Mutating a minibinder against Immunity protein 7

Target, Immunity protein 7 of a polymorphic toxin system (possibly a single domain): MYEFHGWFGIAESPEEADTGTLEEGVTELRAAIDRIDWATGEATLKIHNGEYFVRTDGLVNRRRDEAEELDALIHFIAHRFPGSWGLLYERSADMDHPPGPGAFRVRVMARGQIQDRLDPFLSPVRPVIED

Starting binder, 93 residues: HHHHPITPEDMDMLWDLMAEIMMRKFKENGPPQSLEEMAEMIEQMVDEVRRNHGLSPDQMEFFFMLAFMTMEFHFGFGDGMEEFPELKRKLFH

A model of the two together, with the target as the first chain:
Amino acid sequence: MYEFHGWFGIAESPEEADTGTLEEGVTELRAAIDRIDWATGEATLKIHNGEYFVRTDGLVNRRRDEAEELDALIHFIAHRFPGSWGLLYERSADMDHPPGPGAFRVRVMARGQIQDRLDPFLSPVRPVIED
Amino acid sequence: HHHHPITPEDMDMLWDLMAEIMMRKFKENGPPQSLEEMAEMIEQMVDEVRRNHGLSPDQMEFFFMLAFMTMEFHFGFGDGMEEFPELKRKLFH
Repeated sequence: MYEFHGWFGIAESPEEADTGTLEEGVTELRAAIDRIDWATGEATLKIHNGEYFVRTDGLVNRRRDEAEELDALIHFIAHRFPGSWGLLYERSADMDHPPGPGAFRVRVMARGQIQDRLDPFLSPVRPVIED
Repeated sequence: HHHHPITPEDMDMLWDLMAEIMMRKFKENGPPQSLEEMAEMIEQMVDEVRRNHGLSPDQMEFFFMLAFMTMEFHFGFGDGMEEFPELKRKLFH
């Protein structure tokens, strides 16, 4: 079982180099989200007060492809939108990297970088079982 | 415009600082029970760090993001995406 929860604020580079490419990037981001074959997970691109956000949540059976596609998505966001920031909480029964199976890893995004951390708190409430 | 990159070392330090302060607030006051209480606690955390740590504006903004997102994950009171920009503007203009 793979569980994930993430939230990302989308921001173009803070450099003022006549880029004006945010809307092109958002079009690419929407396409990247749409290419993911979601079973019970989701990712949503939202707009609030002129700022773009991606919210993603899921509790899926051992669908390795979804985890790989989500990993690719967050690296795309970090690369395409170097001003972006966010967190992704994830865990799985077969996680092969720290913290290992069943414990949450927190992926922290800022300034085009993603760094892995451990959750300093106890695990959240039990996962919702979806049909 | 002066933008200072958040380094991996900055991310480590800011994460540890956020976790330490948040855990202390939970022990002292209990976890927040509403979006309003969450926002108030985040304001208190930001204010404390501003007073007691010499963080850059970029580091302070990242600290705020970590605190907000961590609380949203653990408590999920509503549409935190709508509250985040309003609180950010209040705290960072």

The site lay across the target's β-strands and adjoining loops. Binder helix 1 met target Val108, Gln115, Arg117, Pro120 and Phe121. Helix 3 covered target Trp7, Trp85, Gly86, Leu87 and Tyr89, and helix 4 reached target Trp7, Lys46, His48 and Arg55. All structures and effects on binding were computed, not measured. Each step mutated the reference, the best design up to that point.

Step 1. D12H replaced binder Asp12, which formed a salt bridge from helix 1 to target Arg117. Modeling suggested that the binder retained its affinity, and the starting design stayed the reference. The histidine hydrogen-bonded to the arginine and lay against it, perhaps making up for the lost charge pair.

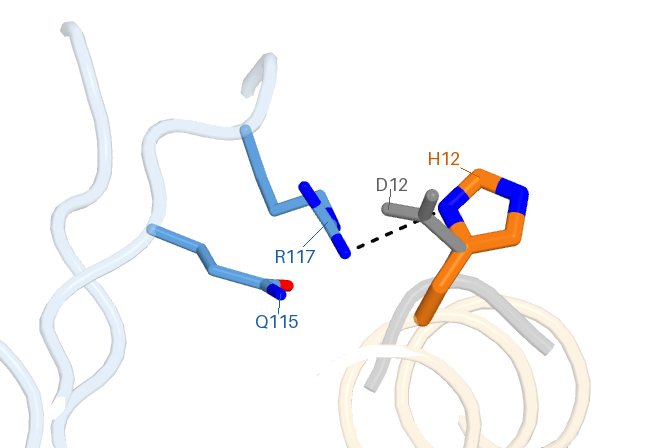
D12H beside target Gln115 and Arg117, with the old side chain gray, the new one orange and target residues blue. These views use one predicted model apiece and draw its polar contacts as dashes; a bond that most other predictions lack is treated as absent in the text.

Step 2. R89D reversed the charge of binder Arg89, in helix 4, which only grazed target Asn49. Predicted binding was indistinguishable from the reference, and the mutation was not kept. The aspartate made no lasting contact, suggesting a position too peripheral for charge to matter.

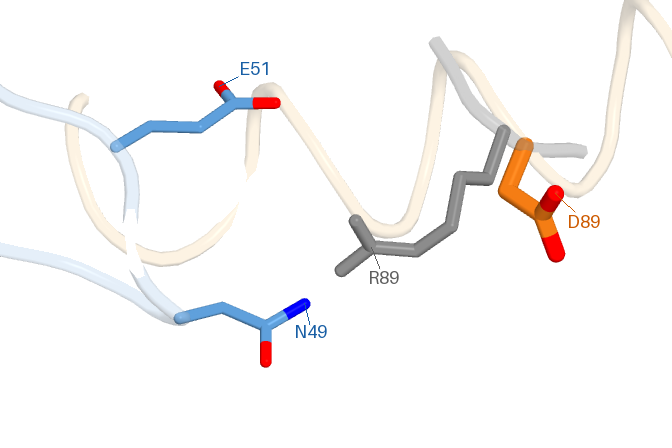
R89D near target Asn49 and Glu51.

Step 3. D12N+E82S removed two binder acids: Asp12, paired with target Arg117, and Glu82 in helix 4, which rested on target His48 and made a backbone hydrogen bond to it. The modelled variant seemed no different as a binder and was set aside. The asparagine hydrogen-bonded to the arginine, while the serine hardly reached the histidine. Binder His3 and Phe84 gained contacts with target Glu15 and Phe53, respectively. Neither acid appeared essential.

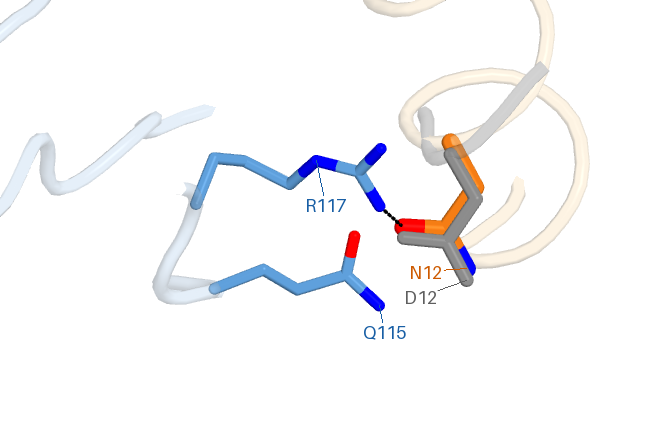
D12N with target Gln115 and Arg117.

Step 4. T70I+P85R changed binder Thr70 in helix 3, which hydrogen-bonded to target Tyr89 and touched Phe121, and binder Pro85 in helix 4, which touched target His48. The mutant was expected to bind much as the reference did and was not kept. The isoleucine met target Leu87, Tyr89 and Phe121, and the arginine lay against target Asn49. Added nonpolar contact may have offset the lost hydrogen bond.

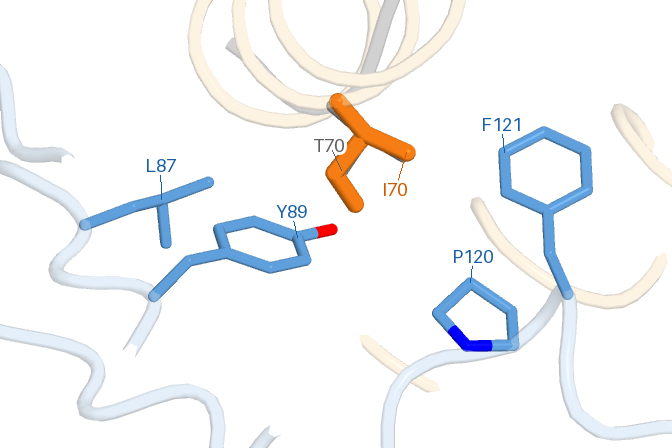
T70I among target Leu87, Tyr89, Pro120 and Phe121.

Step 5. M81L altered binder Met81, which sat in helix 4 against target Trp7, Lys46 and Arg55. It left the binder no more or less sticky in the prediction, so the reference stood. Leucine touched target Trp7 and Phe53, but binder Phe68 and Phe84 lost target Trp7, and binder Pro85 lost target His48. Gains and losses plausibly cancelled.

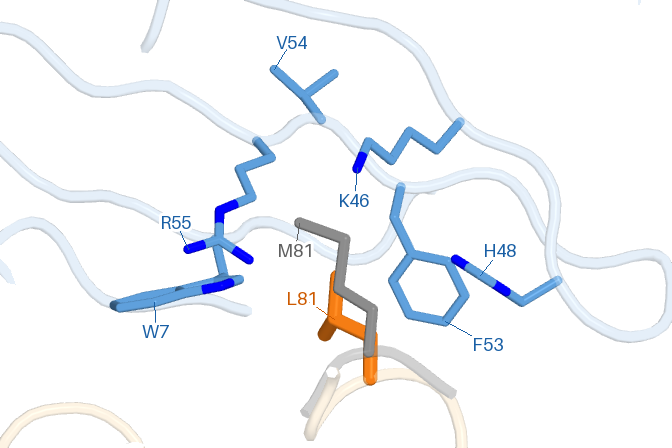
M81L with target Trp7, Lys46, His48, Phe53 and Arg55.

Step 6. F68W enlarged binder Phe68, a helix 3 residue resting on target Trp7. Modeling indicated unchanged affinity, and the mutation was dropped. The larger ring found no additional partner, which may explain why it added nothing.

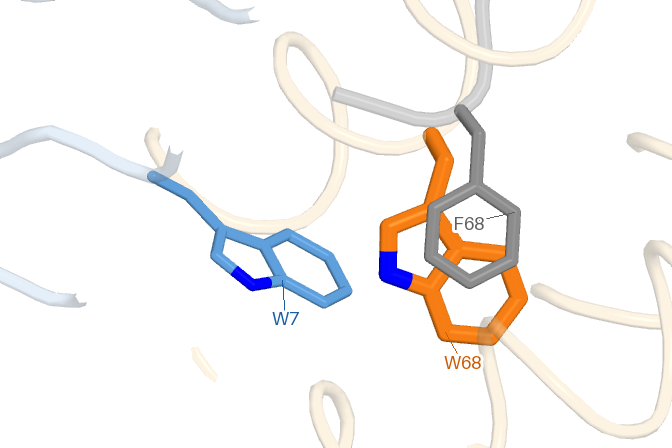
F68W beside target Trp7.

Step 7. D12Y put an aromatic ring in place of binder Asp12, the salt-bridge partner of target Arg117. Computed binding was about level with the reference, which stayed. Tyrosine lay against target Gln115 and Arg117, so packing could apparently stand in for charge here.

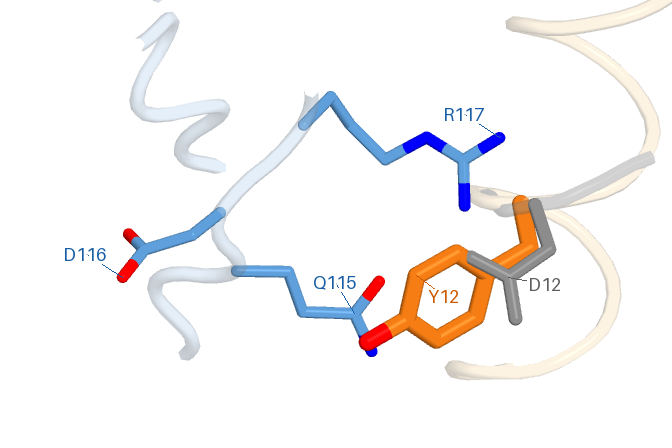
D12Y with target Gln115, Asp116 and Arg117.

Step 8. M11E+F26L changed two residues of binder helix 1: Met11, which touched target Val108 and Gln115, and Phe26, which touched target Phe121. The modelled variant was seemingly a stronger binder and became the reference. The glutamate formed a salt bridge with target Arg117 and the leucine kept the contact with target Phe121, while binder Pro85 left target His48. The new charge pair was a plausible cause, but neither mutation was tested alone.

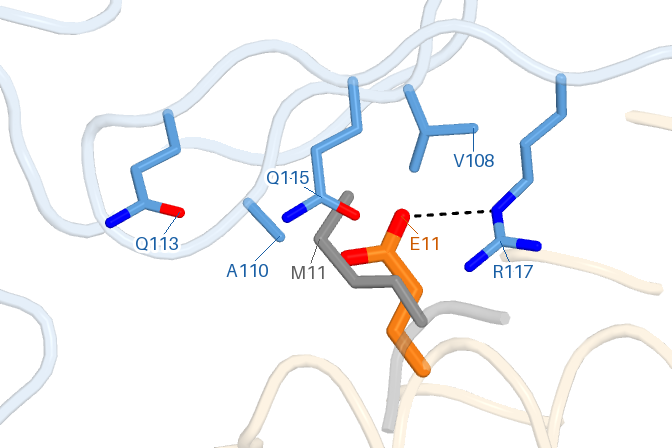
M11E with target Val108, Ala110, Gln115 and Arg117.

Step 9. E11V+G78E replaced binder Glu11, paired with target Arg117, and the binder's loop residue Gly78, whose backbone hydrogen-bonded to target Arg55. The mutant was predicted to bind about as avidly as the reference and was not kept. Valine settled on target Val108 and Gln115, the new glutamate found no steady partner, and binder Phe68 lost target Trp7. The contacts did not explain why these losses carried no apparent cost.

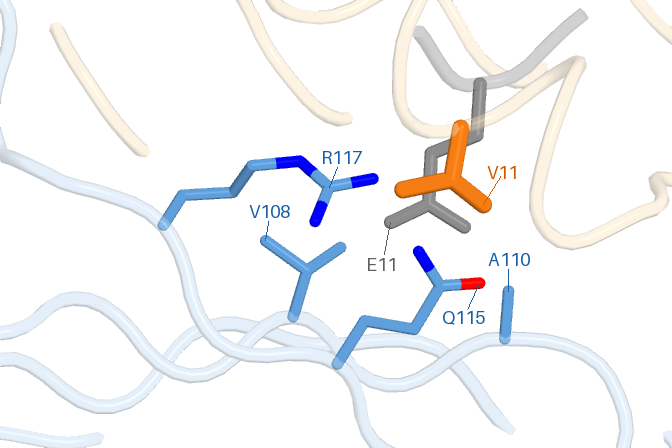
E11V with target Val108, Ala110, Gln115 and Arg117.

Step 10. P85L replaced binder Pro85, which in this reference touched target Phe53. The mutation made the binder stickier in the prediction and was carried forward. Leucine reached both His48 and Phe53 of the target. A larger nonpolar side chain probably suited these rings, which the arginine of step 4 had not engaged.

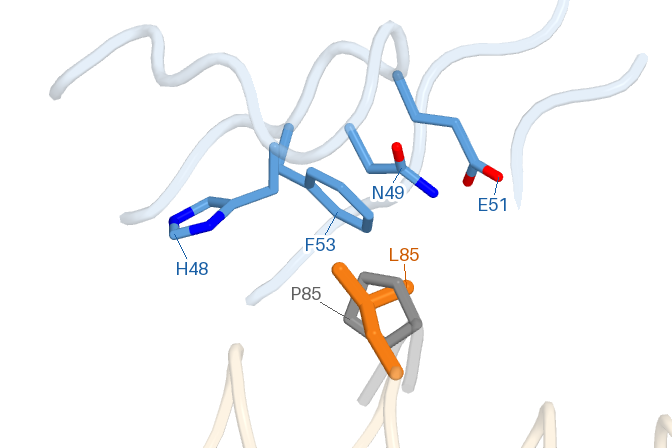
P85L with target His48, Asn49, Glu51 and Phe53.

Step 11. E11Q neutralized binder Glu11, which now formed salt bridges with target Arg111 and Arg117. Modeling suggested that the binder lost affinity, so glutamate stayed. Glutamine only brushed target Ala110, Gln115 and Arg117. It seemed to offer neither the charge pairing of glutamate nor the nonpolar packing of valine.

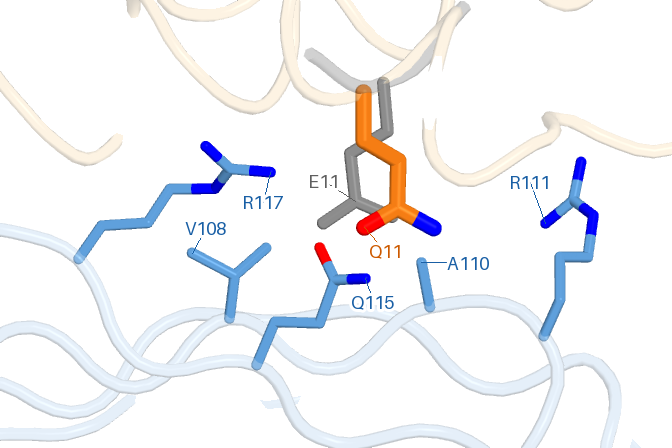
E11Q with target Ala110, Arg111, Gln115 and Arg117.

Step 12. M81I replaced binder Met81, then in contact with target Trp7, Lys46, His48 and Phe53. Predicted binding was far tighter, and the variant became the reference. Isoleucine kept the contacts with the rings but not the lysine. In helix 3, binder Glu72 gained a hydrogen bond to target Trp7, and binder Met65 gained target Gly86 and Leu87. Binder Phe68 and Met69 lost target Trp7 and Trp85, respectively. The stiffer, β-branched side chain may have seated both helices better. Leucine had brought no such gain, though in an earlier background.

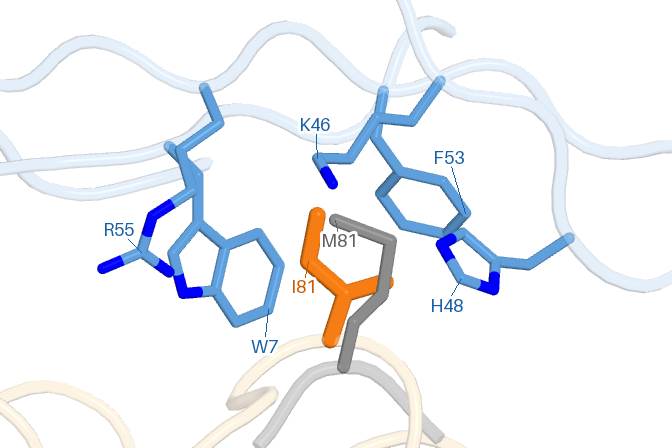
M81I with target Trp7, Lys46, His48, Phe53 and Arg55.

Step 13. E11M+L26I changed binder Glu11, paired with target Arg117, and binder Leu26, resting on target Phe121. The mutant was expected to bind less avidly and was dropped. Methionine touched target Val108, Ala110 and Gln115, and isoleucine stayed on the phenylalanine. Binder Asp12 lost its hydrogen bond to target Gln115 and binder Thr70 left target Phe121, while binder Phe68 regained target Trp7. The missing salt bridge may have contributed, but step 9 had tolerated that loss, and these two mutations were not separated.

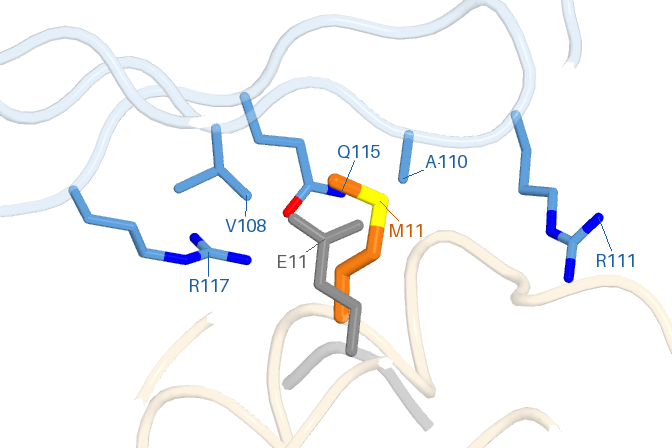
E11M with target Val108, Ala110, Gln115 and Arg117.

Step 14. L26F+E72M replaced binder Leu26, on target Phe121, and binder Glu72, which hydrogen-bonded to target Trp7 and formed a salt bridge with target Arg55. The pair left the modelled binder far less sticky and was discarded. Phenylalanine kept the leucine's partner, but methionine made no stable contact. Binder Met65 lost target Leu87, and binder Phe68 regained target Trp7. Losing the glutamate's polar bonds seemed the likelier cause, although L26F also undid part of step 8.

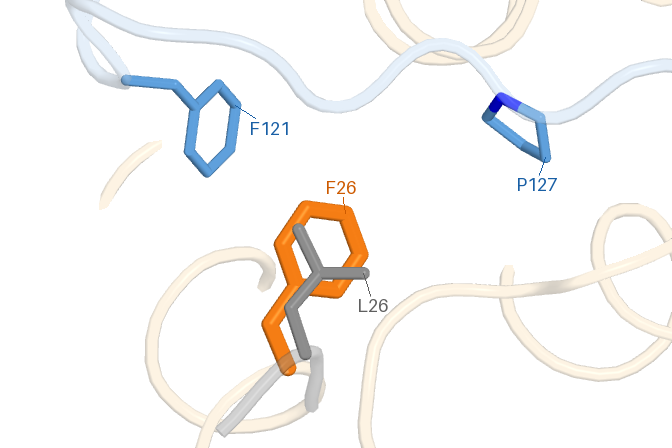
L26F with target Phe121 and Pro127.

Step 15. E72R+I81K put positive charges at binder Glu72, bonded to target Trp7 and Arg55, and at binder Ile81, set against target Trp7, His48 and Phe53. Modeling suggested a large loss of affinity, and the reference stood. The binder could not be placed reliably, so its new contacts were unknown. Repulsion from target Arg55 and burial of the lysine's charge were both possible reasons.

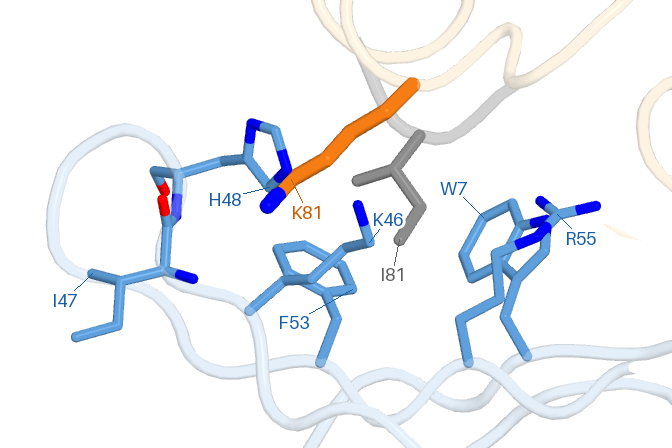
I81K, laid onto the earlier design's pose, with target Trp7, Lys46, His48, Phe53 and Arg55.

Step 16. H3A trimmed binder His3, a loop residue touching target Pro14. Computed binding was essentially that of the reference, and the mutation was not kept. Alanine made no lasting contact, so this outlying interaction probably contributed little.

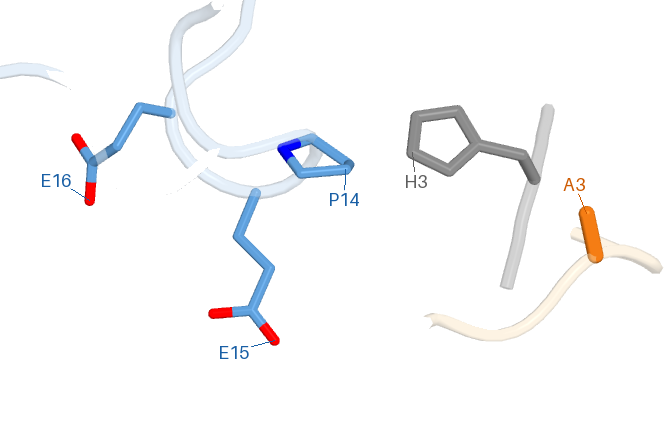
H3A near target Pro14, Glu15 and Glu16.

Step 17. M65L replaced binder Met65, which stretched from helix 3 across target Trp85, Gly86 and Leu87. The modelled variant was seemingly a weaker binder and was dropped. Leucine reached only target Trp85, although binder Glu72 added packing against target Trp7. The longer, unbranched methionine probably fitted better into the space over the glycine.

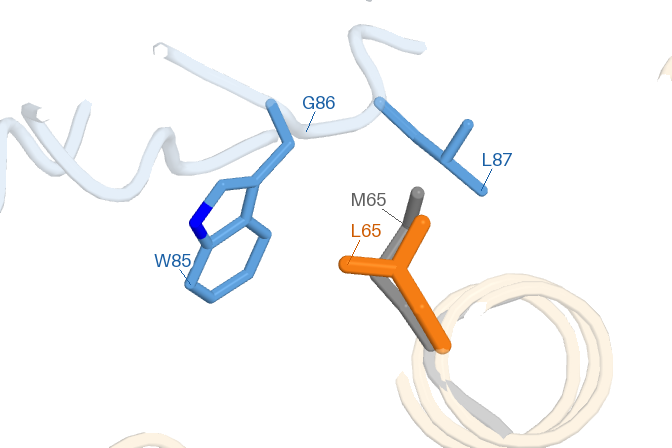
M65L with target Trp85, Gly86 and Leu87.

The best design was the one from step 12, carrying M11E+F26L+M81I+P85L. It was predicted to bind far better than the start, with a confidently modelled interface.

Final sequence: HHHHPITPEDEDMLWDLMAEIMMRKLKENGPPQSLEEMAEMIEQMVDEVRRNHGLSPDQMEFFFMLAFMTMEFHFGFGDGIEEFLELKRKLFH

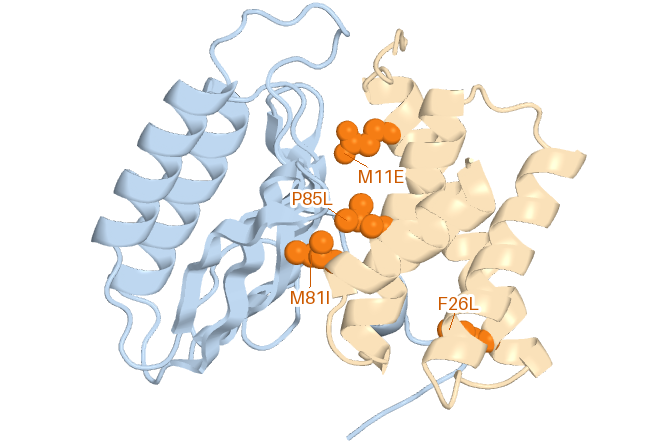
The final complex, with the target pale blue, the binder pale orange and the side chains changed by M11E+F26L+M81I+P85L as orange spheres.

The predictions favored a nonpolar interface with acids placed opposite target arginines. The clearest gains came from binder Ile81 and Leu85 against target His48 and Phe53, with the isoleucine also on target Trp7. Binder position 65 favored methionine over leucine for spanning target Trp85, Gly86 and Leu87. Glutamate suited binder position 11, facing target Arg117, and position 72, facing target Arg55 and Trp7, though the case for Glu72, like that for binder Leu26 on target Phe121, rested on paired mutations. Binder Trp15, Met69, Phe73 and Phe84 supplied further packing but were never varied, while positions 3, 12, 68 and 89 tolerated the changes tried. The predictions argued against glutamine at binder position 11, leucine at 65, and the combinations that removed Glu72, including the one that placed positive charges at 72 and 81.